# Fitting a nanobody to a surface layer protein

The starting design was a 125-residue nanobody modelled against the strands and loops of a surface layer protein A domain-containing protein from Lactobacillaceae.

Target sequence, possibly a single domain: MLKNDFGKLPNGSWVYLNNNGDAVTGEQTIRGKKMCFMSDGIQVKGKSALGNDGKYHYYDANSGIRLS

Starting nanobody: EVQLLESGGGEVQPGGSLRLSCAASGFTFSDYIMSWYRQAPGKQREWVSTILRGGTTYYAESVKGRFTISRDNAKNTLYLQMSSLRAEDTAVYYCAKVVRFPTPGSSEGEMDVYWGQGTLVTVKP

Predicted structure:
């Protein structure tokens, strides 16, 4: 069962699967880094999104890691 | 042994609808991510849709808004509801069990899947 890891969809989008095998949403801390996932679970990369602090943050185009 | 048996294919007029089913056996269906793929004559097999264990769905852009993937874990059955069908949707449709997702650091760029036998959908010109 696929869980607790990233997965790449055939269209090139990334998701992160939790322990139940479901796609996470919102800002998450994964391996010590803040990353963001849209409401459908697609990872935010190369643009800004609303973090858990209620502020917009930029997420890196390549890694998806919050830069600010 | 893993078996995936698709049904529900047939001929349909443009704009019509069909519902495909995939009966699964030989594995714990509810533990696996499931997908639909299709292969048109003379073309490579292409991804259509994926459904996660918890029901989250993803679609190829060419079918978004027209096709709906769903699952019934109690019946070990995967579904594809197709509507607003077009001639370019003519293909053999395959049910697929997702074995492996590509991850960061993998050199492979594609999902690893176990394929069903396929069911033919023909949309008349």
């Amino acid at each position: 069962m696929l869980k607790n890891d990233f997965g790449k969809l055939p269209n090139g989008s990334w998701v992160y699967l939790n322990n139940n095998g479901d796609a996470v949403t919102g800002e998450q801390t994964i391996r010590g880094k803040k990353m963001c996932f849209m409401s459908d679970g697609i990872q935010v990369k190369g643009k800004s999104a609303l973090g858990n602090d209620g502020k917009y943050h930029y997420y890196d185009a390549n890694s998806g890691i919050r830069l600010s | 042994e893993v078996q995936l048996l698709e049904s529900g294919g047939g001929e349909v007029q443009p704009g019509g609808s069909l519902r495909l089913s995939c009966a699964a056996s030989g594995f714990t269906f509810s533990d696996y991510i499931m997908s639909w793929y299709r292969q048109a004559p003379g073309k490579q097999r292409e991804w259509v849709s994926t459904i996660l264990r918890g029901g989250t769905t993803y679609y190829a852009e060419s079918v978004k808004g027209r096709f709906t993937i769903s699952r019934d874990n109690a019946k070990n059955t995967l579904y594809l509801q197709m509507s607003s069908l077009r001639a370019e949707d003519t293909a053999v449709y395959y049910c697929a069990k997702v074995v492996r997702f590509p991850t960061p650091g993998s050199s492979e760029g594609e999902m690893d899947v176990y394929w069903g036998q396929g069911t033919l959908v023909t949309v008349k010109p």

None of these binders was made or assayed, so all structures and binding effects are predictions. Numbering runs sequentially along each chain, without an antibody scheme.

In the binder's CDR1, Asp31 and Ile33 lay against target Met1 and Leu2. In CDR2, Leu52 met target Ala23, while Arg53, Gly54 and Tyr58 supplied hydrogen bonds. CDR3 spread over the target strand from Phe6 to Leu9, and framework Trp47 covered target Pro10 and Asn11. Each candidate was built from, and compared with, the best design so far, called the reference.

## 1. Methionine 111 to proline

Changing methionine 111 to proline in CDR3 was predicted to impair binding. Methionine had reached target Leu9 and Pro10, whereas the shorter proline met only Pro10. The lost hydrophobic contact may explain the cost.

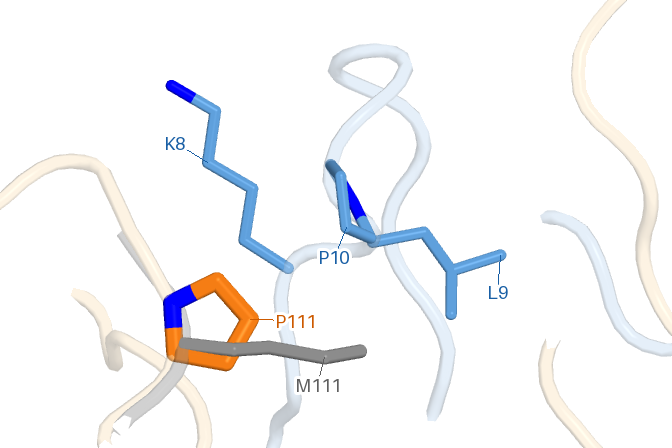
Methionine 111 (gray) to proline (orange), with target Lys8, Leu9 and Pro10 (blue). Throughout, dashed lines are the polar contacts of just the one model drawn; a bond that most other predictions lack is treated as absent in the text.

## 2. Leucine 52 to tyrosine, methionine 111 to isoleucine

Together, leucine 52 to tyrosine and methionine 111 to isoleucine were predicted to be very harmful. The old side chains had rested on target Ala23 and on Leu9 and Pro10, respectively. This candidate could not be placed reliably, leaving its contacts unknown.

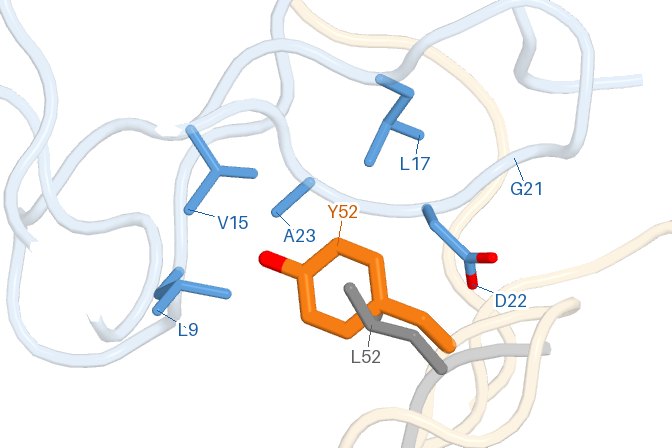
Leucine 52 to tyrosine, near target Leu9, Val15, Leu17 and Ala23.

## 3. Tyrosine 58 to phenylalanine, proline 104 to glycine

Predicted binding fell with tyrosine 58 to phenylalanine and proline 104 to glycine. Phenylalanine still covered target Leu9, Val15 and Ile42, but lacked the hydroxyl to bond with the Asp40 backbone. Glycine gave up most of proline's contact with target Phe6 and Trp14, and binder Phe101 left target Leu2. Either change could have been responsible.

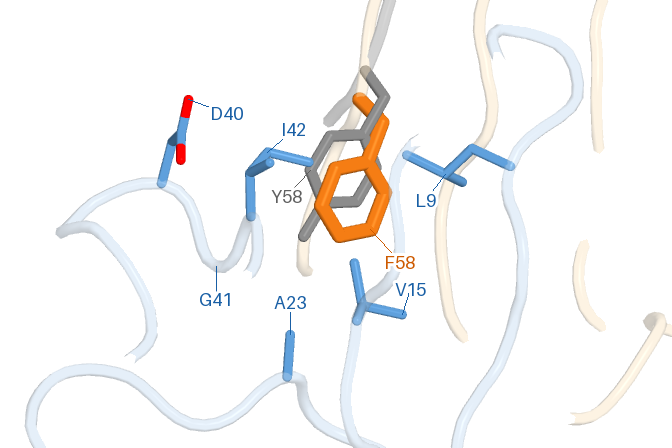
Tyrosine 58 to phenylalanine, with target Leu9, Val15, Asp40 and Ile42.

## 4. Arginine 53 to threonine, valine 99 to phenylalanine

Pairing arginine 53 to threonine with valine 99 to phenylalanine was predicted to be harmful. Arginine had lain against target Met1 and bonded to the Asn20 backbone, while valine only grazed target Leu2. Threonine may have been too short to replace arginine, but the modelled placement was too uncertain to tell.

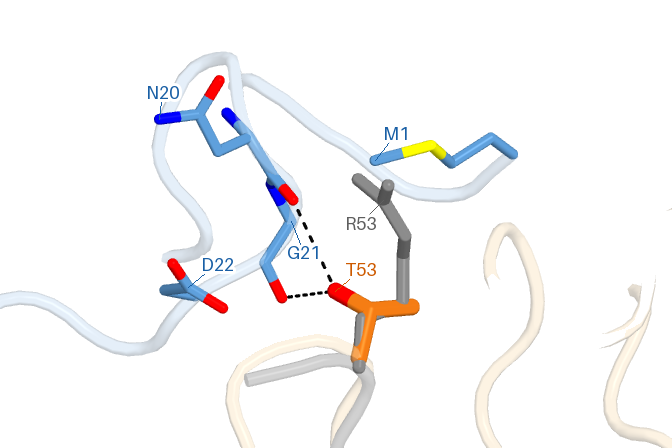
Arginine 53 to threonine, beside target Met1 and Asn20.

## 5. Threonine 103 to tyrosine

Threonine 103 to tyrosine was predicted to impair binding severely. This CDR3 threonine had brushed target Asp5, Phe6 and Trp14. A large ring may not have fitted there, although no dependable binding arrangement emerged to confirm it.

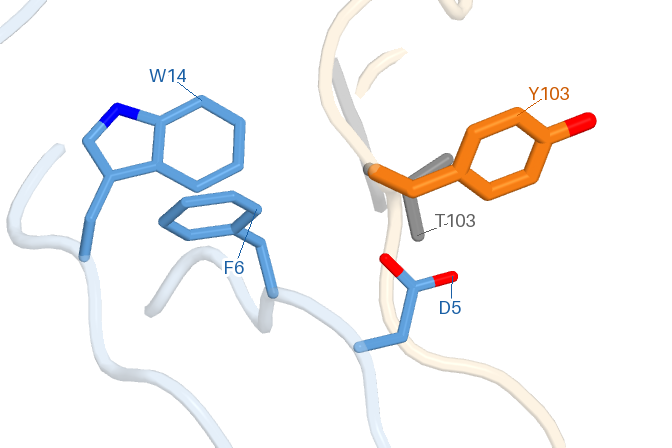
Threonine 103 to tyrosine, with target Asp5, Phe6 and Trp14.

## 6. Aspartate 31 to tryptophan

Aspartate 31 to tryptophan was predicted to be harmless, but offered no gain and was not kept. Aspartate had rested against target Met1, which the larger tryptophan only skimmed. Extra hydrophobic surface did not become extra packing.

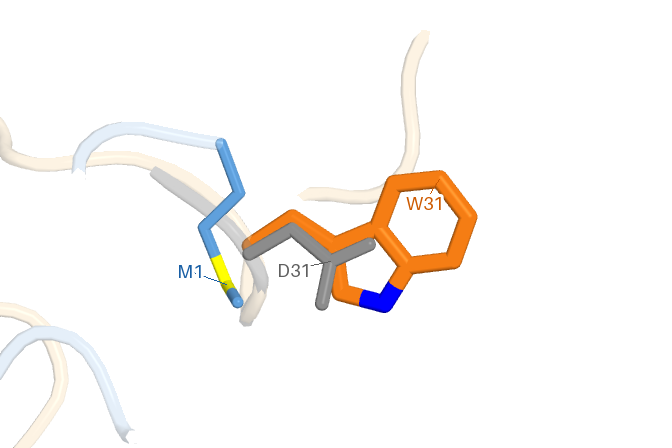
Aspartate 31 to tryptophan, beside target Met1.

## 7. Leucine 52 to phenylalanine, proline 102 to alanine

Combining leucine 52 to phenylalanine with proline 102 to alanine was predicted to impair binding. Leucine had met target Ala23, and proline had lain against target Lys8, their backbones hydrogen bonded. With no trustworthy placement for the candidate, the cause remained unresolved.

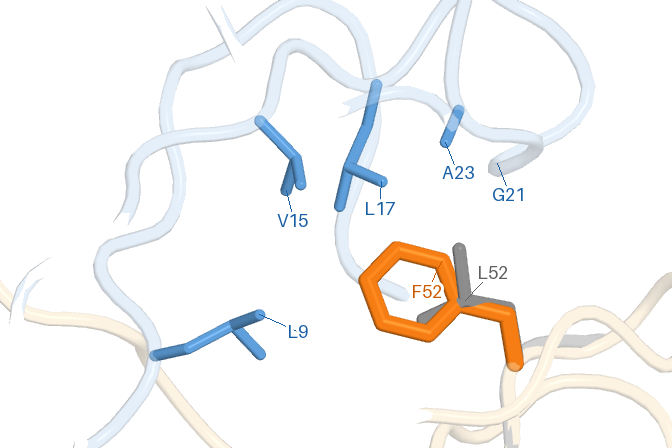
Leucine 52 to phenylalanine, near target Leu9, Val15, Leu17 and Ala23.

## 8. Valine 99 to aspartate, glycine 109 to aspartate

Valine 99 to aspartate and glycine 109 to aspartate, both in CDR3, were predicted to be helpful together, and this candidate became the reference. Glycine had had no steady partner, but Asp109 formed a salt bridge with target Lys8. Asp99, like valine, only grazed target Leu2, and binder Tyr58 lost contact with target Val15. The new charge pair was a plausible source of the gain, though neither change was tried alone.

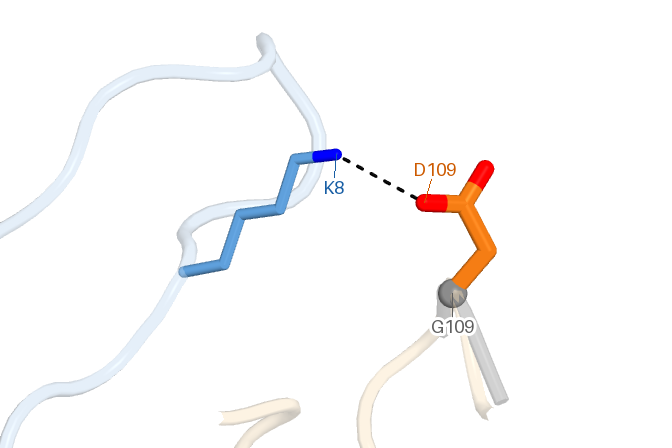
Glycine 109 to aspartate, with target Lys8.

## 9. Leucine 52 to phenylalanine

On its own, leucine 52 to phenylalanine was predicted to be very harmful. Where leucine had met target Ala23, the ring also reached Leu9, Val15 and Leu17. These added contacts did not explain the result, though a rigid ring might have crowded the site.

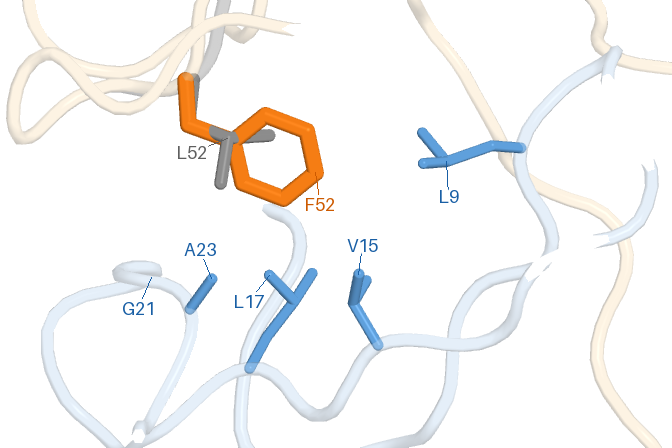
Leucine 52 to phenylalanine, among target Leu9, Val15, Leu17 and Ala23.

## 10. Tyrosine 32 to isoleucine

In CDR1, tyrosine 32 to isoleucine was predicted to impair binding. Neither residue touched the target steadily, but binder Arg53 lost target Met1 while Tyr58 regained target Val15. The effect was probably indirect, perhaps because the aromatic ring had supported neighbouring loops.

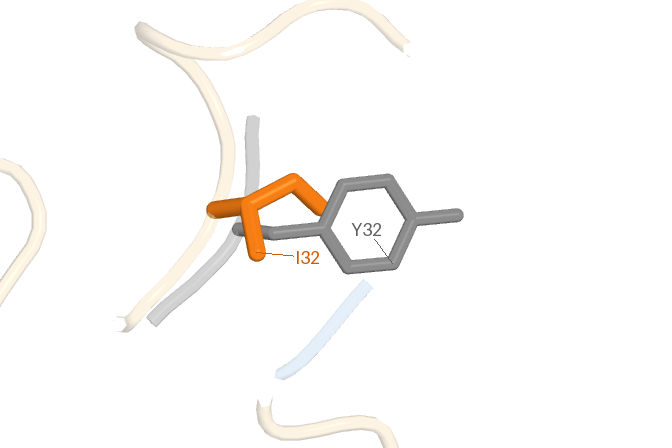
Tyrosine 32 to isoleucine, with no target residue close enough to draw.

## 11. Threonine 56 to asparagine, serine 107 to alanine

Threonine 56 to asparagine with serine 107 to alanine was predicted to be harmless, and the reference stood. In CDR2, threonine had brushed target Asp40, and asparagine brushed Ala23 as well. Position 107 had no steady partner either way, consistent with both sites being peripheral.

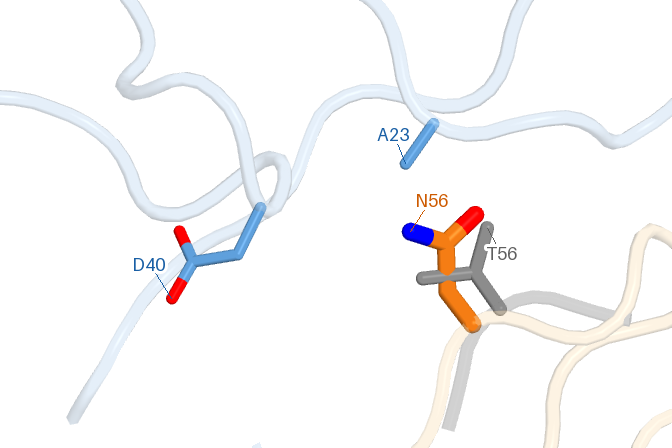
Threonine 56 to asparagine, near target Ala23 and Asp40.

## 12. Serine 107 to alanine, methionine 111 to proline

Serine 107 to alanine with methionine 111 to proline was predicted to improve binding, and both were carried forward. Position 107 still lacked a steady partner, proline kept methionine's contact with target Pro10, and binder Arg53 lost target Met1, so the contacts did not explain the gain.

Unlike in the starting design, Met111 in this reference no longer packed against target Leu9. Proline may therefore have stiffened the loop without the cost seen in candidate 1, although its contribution was not isolated.

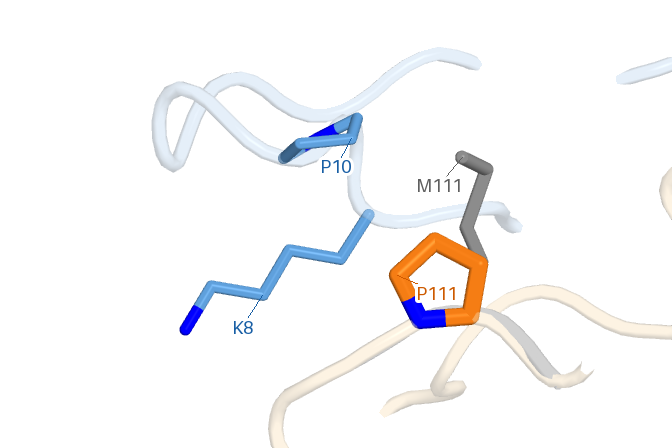
Methionine 111 to proline, with target Lys8 and Pro10.

## 13. Proline 102 to aspartate

Proline 102 to aspartate was predicted to impair binding greatly. Aspartate still lay against target Lys8, but the hydrogen bond between their backbones disappeared. Proline's ring probably held the loop in shape for that bond, a role that a complementary charge could not fill.

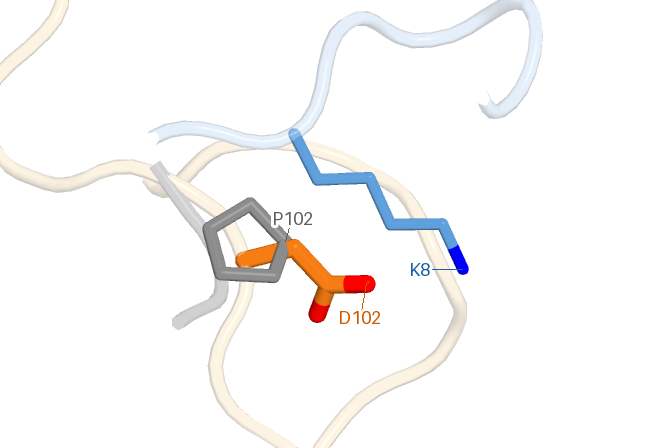
Proline 102 to aspartate, beside target Lys8.

## 14. Glycine 54 to alanine, proline 102 to alanine

Predicted binding dropped steeply with glycine 54 to alanine and proline 102 to alanine. Position 54 lost its backbone hydrogen bond to target Asp22, and position 102 lost its bond to target Lys8 while staying in contact. The binder's Asp109 salt bridge and Pro111 contact with target Pro10 also vanished. Glycine and proline have unusual backbone preferences, so either replacement could have reshaped a loop.

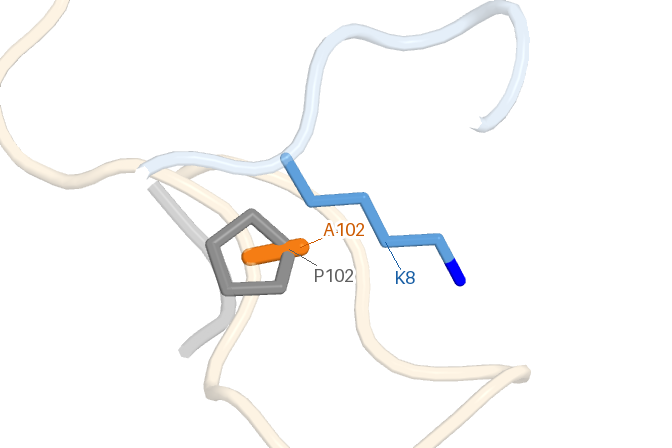
Proline 102 to alanine, beside target Lys8.

## 15. Phenylalanine 101 to asparagine

Phenylalanine 101 to asparagine was predicted to be very harmful. The ring had covered target Gly7, Leu9 and Leu17, whereas the small, polar asparagine kept only Gly7. Binder Leu52 picked up target Leu17, but Pro102 lost its backbone bond and Pro111 left target Pro10. This suggested that the ring anchored much of CDR3.

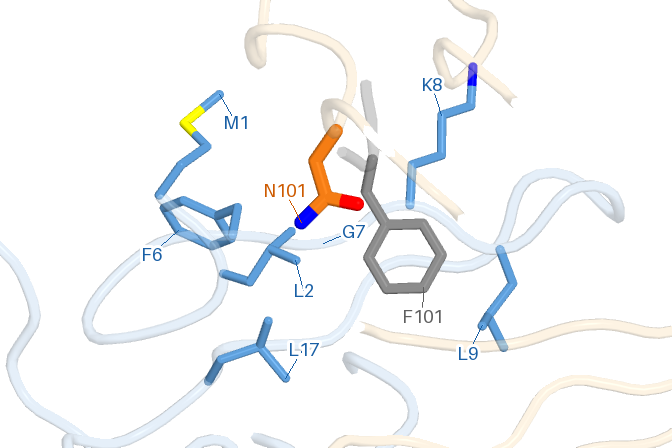
Phenylalanine 101 to asparagine, with target Gly7, Lys8, Leu9 and Leu17.

## 16. Tyrosine 32 to tryptophan

Tyrosine 32 to tryptophan was predicted to be helpful and entered the reference. Tyrosine had made no steady target contact, but the larger indole reached target Met1. Methionine packs well against aromatic rings, which probably outweighed binder Phe101 losing target Leu17.

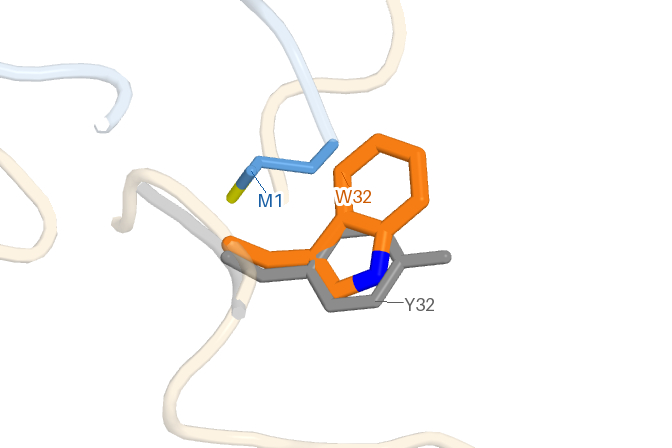
Tyrosine 32 to tryptophan, with target Met1.

## 17. Tryptophan 32 to glycine, tyrosine 58 to lysine

Tryptophan 32 to glycine with tyrosine 58 to lysine was predicted to impair binding severely. Glycine surrendered the contact with target Met1. Lysine preserved tyrosine's contacts with target Leu9 and Ile42 and its bond to the Asp40 backbone, and also packed against Asp40. Binder Arg53 moved its hydrogen bond from target Asn20 to Leu2. Losing either aromatic ring could have contributed.

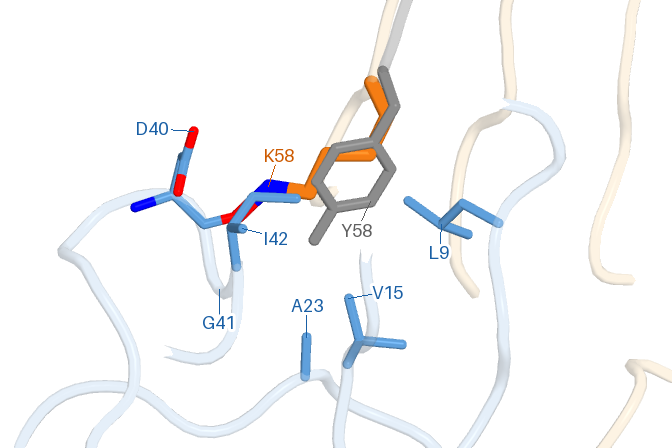
Tyrosine 58 to lysine, with target Leu9, Asp40 and Ile42.

## 18. Threonine 103 to leucine

Threonine 103 to leucine was predicted to be harmful. Threonine had skimmed target Asp5, Phe6 and Trp14, and leucine skimmed only Trp14. Binder Phe101 shifted from target Leu9 to Lys8, and Pro102 lost its backbone bond. As may have happened with tyrosine, a larger side chain seemed to disturb the loop.

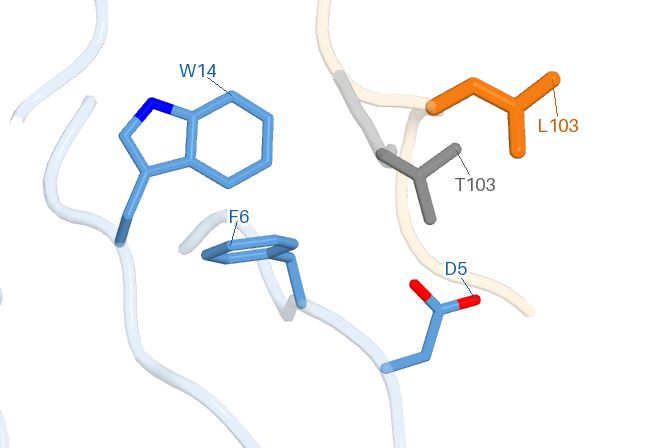
Threonine 103 to leucine, near target Asp5, Phe6 and Trp14.

## The final design and what the target favored

Candidate 16 was the best overall and was predicted to bind far better than the start. It carried tyrosine 32 to tryptophan, valine 99 to aspartate, serine 107 to alanine, glycine 109 to aspartate and methionine 111 to proline, and its interface was modelled with confidence.

Final sequence: EVQLLESGGGEVQPGGSLRLSCAASGFTFSDWIMSWYRQAPGKQREWVSTILRGGTTYYAESVKGRFTISRDNAKNTLYLQMSSLRAEDTAVYYCAKVDRFPTPGSAEDEPDVYWGQGTLVTVKP

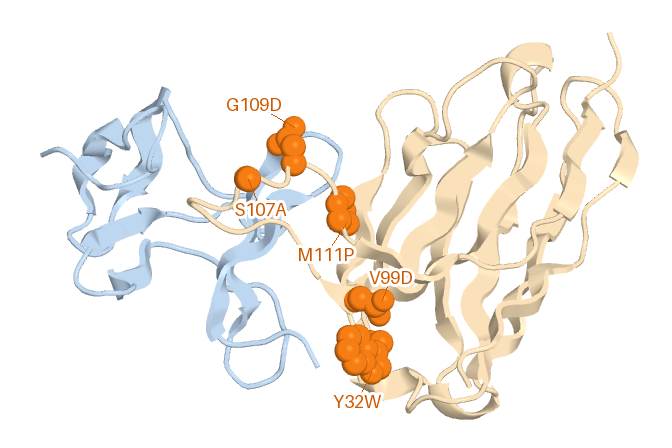
The final complex, with the target pale blue, the binder pale orange and the changed side chains as orange spheres.

The predictions favored a CDR3 shaped to the target strand: an aromatic Phe101 over target Gly7 and Leu9, Pro102 bonded to the backbone of target Lys8, and probably Pro104 against target Phe6 and Trp14. An acidic residue at binder position 109, facing target Lys8, and proline at 111 each belonged to a favorable pair of changes, though that proline was predicted to be harmful in the starting design.

Elsewhere on the binder, they favored tryptophan at 32 against target Met1 and leucine at 52 against target Ala23. Ile33 and Trp47 provided packing but were never varied. Arg53 and Tyr58 combined packing with hydrogen bonds to the target backbone and seemed worth keeping, although each was changed only alongside another residue.

The predictions argued against aromatic rings at binder position 52, larger side chains at 103, a small polar residue at 101 and replacing Pro102. Changes that disrupted the backbone bond to target Lys8 were consistently unfavorable.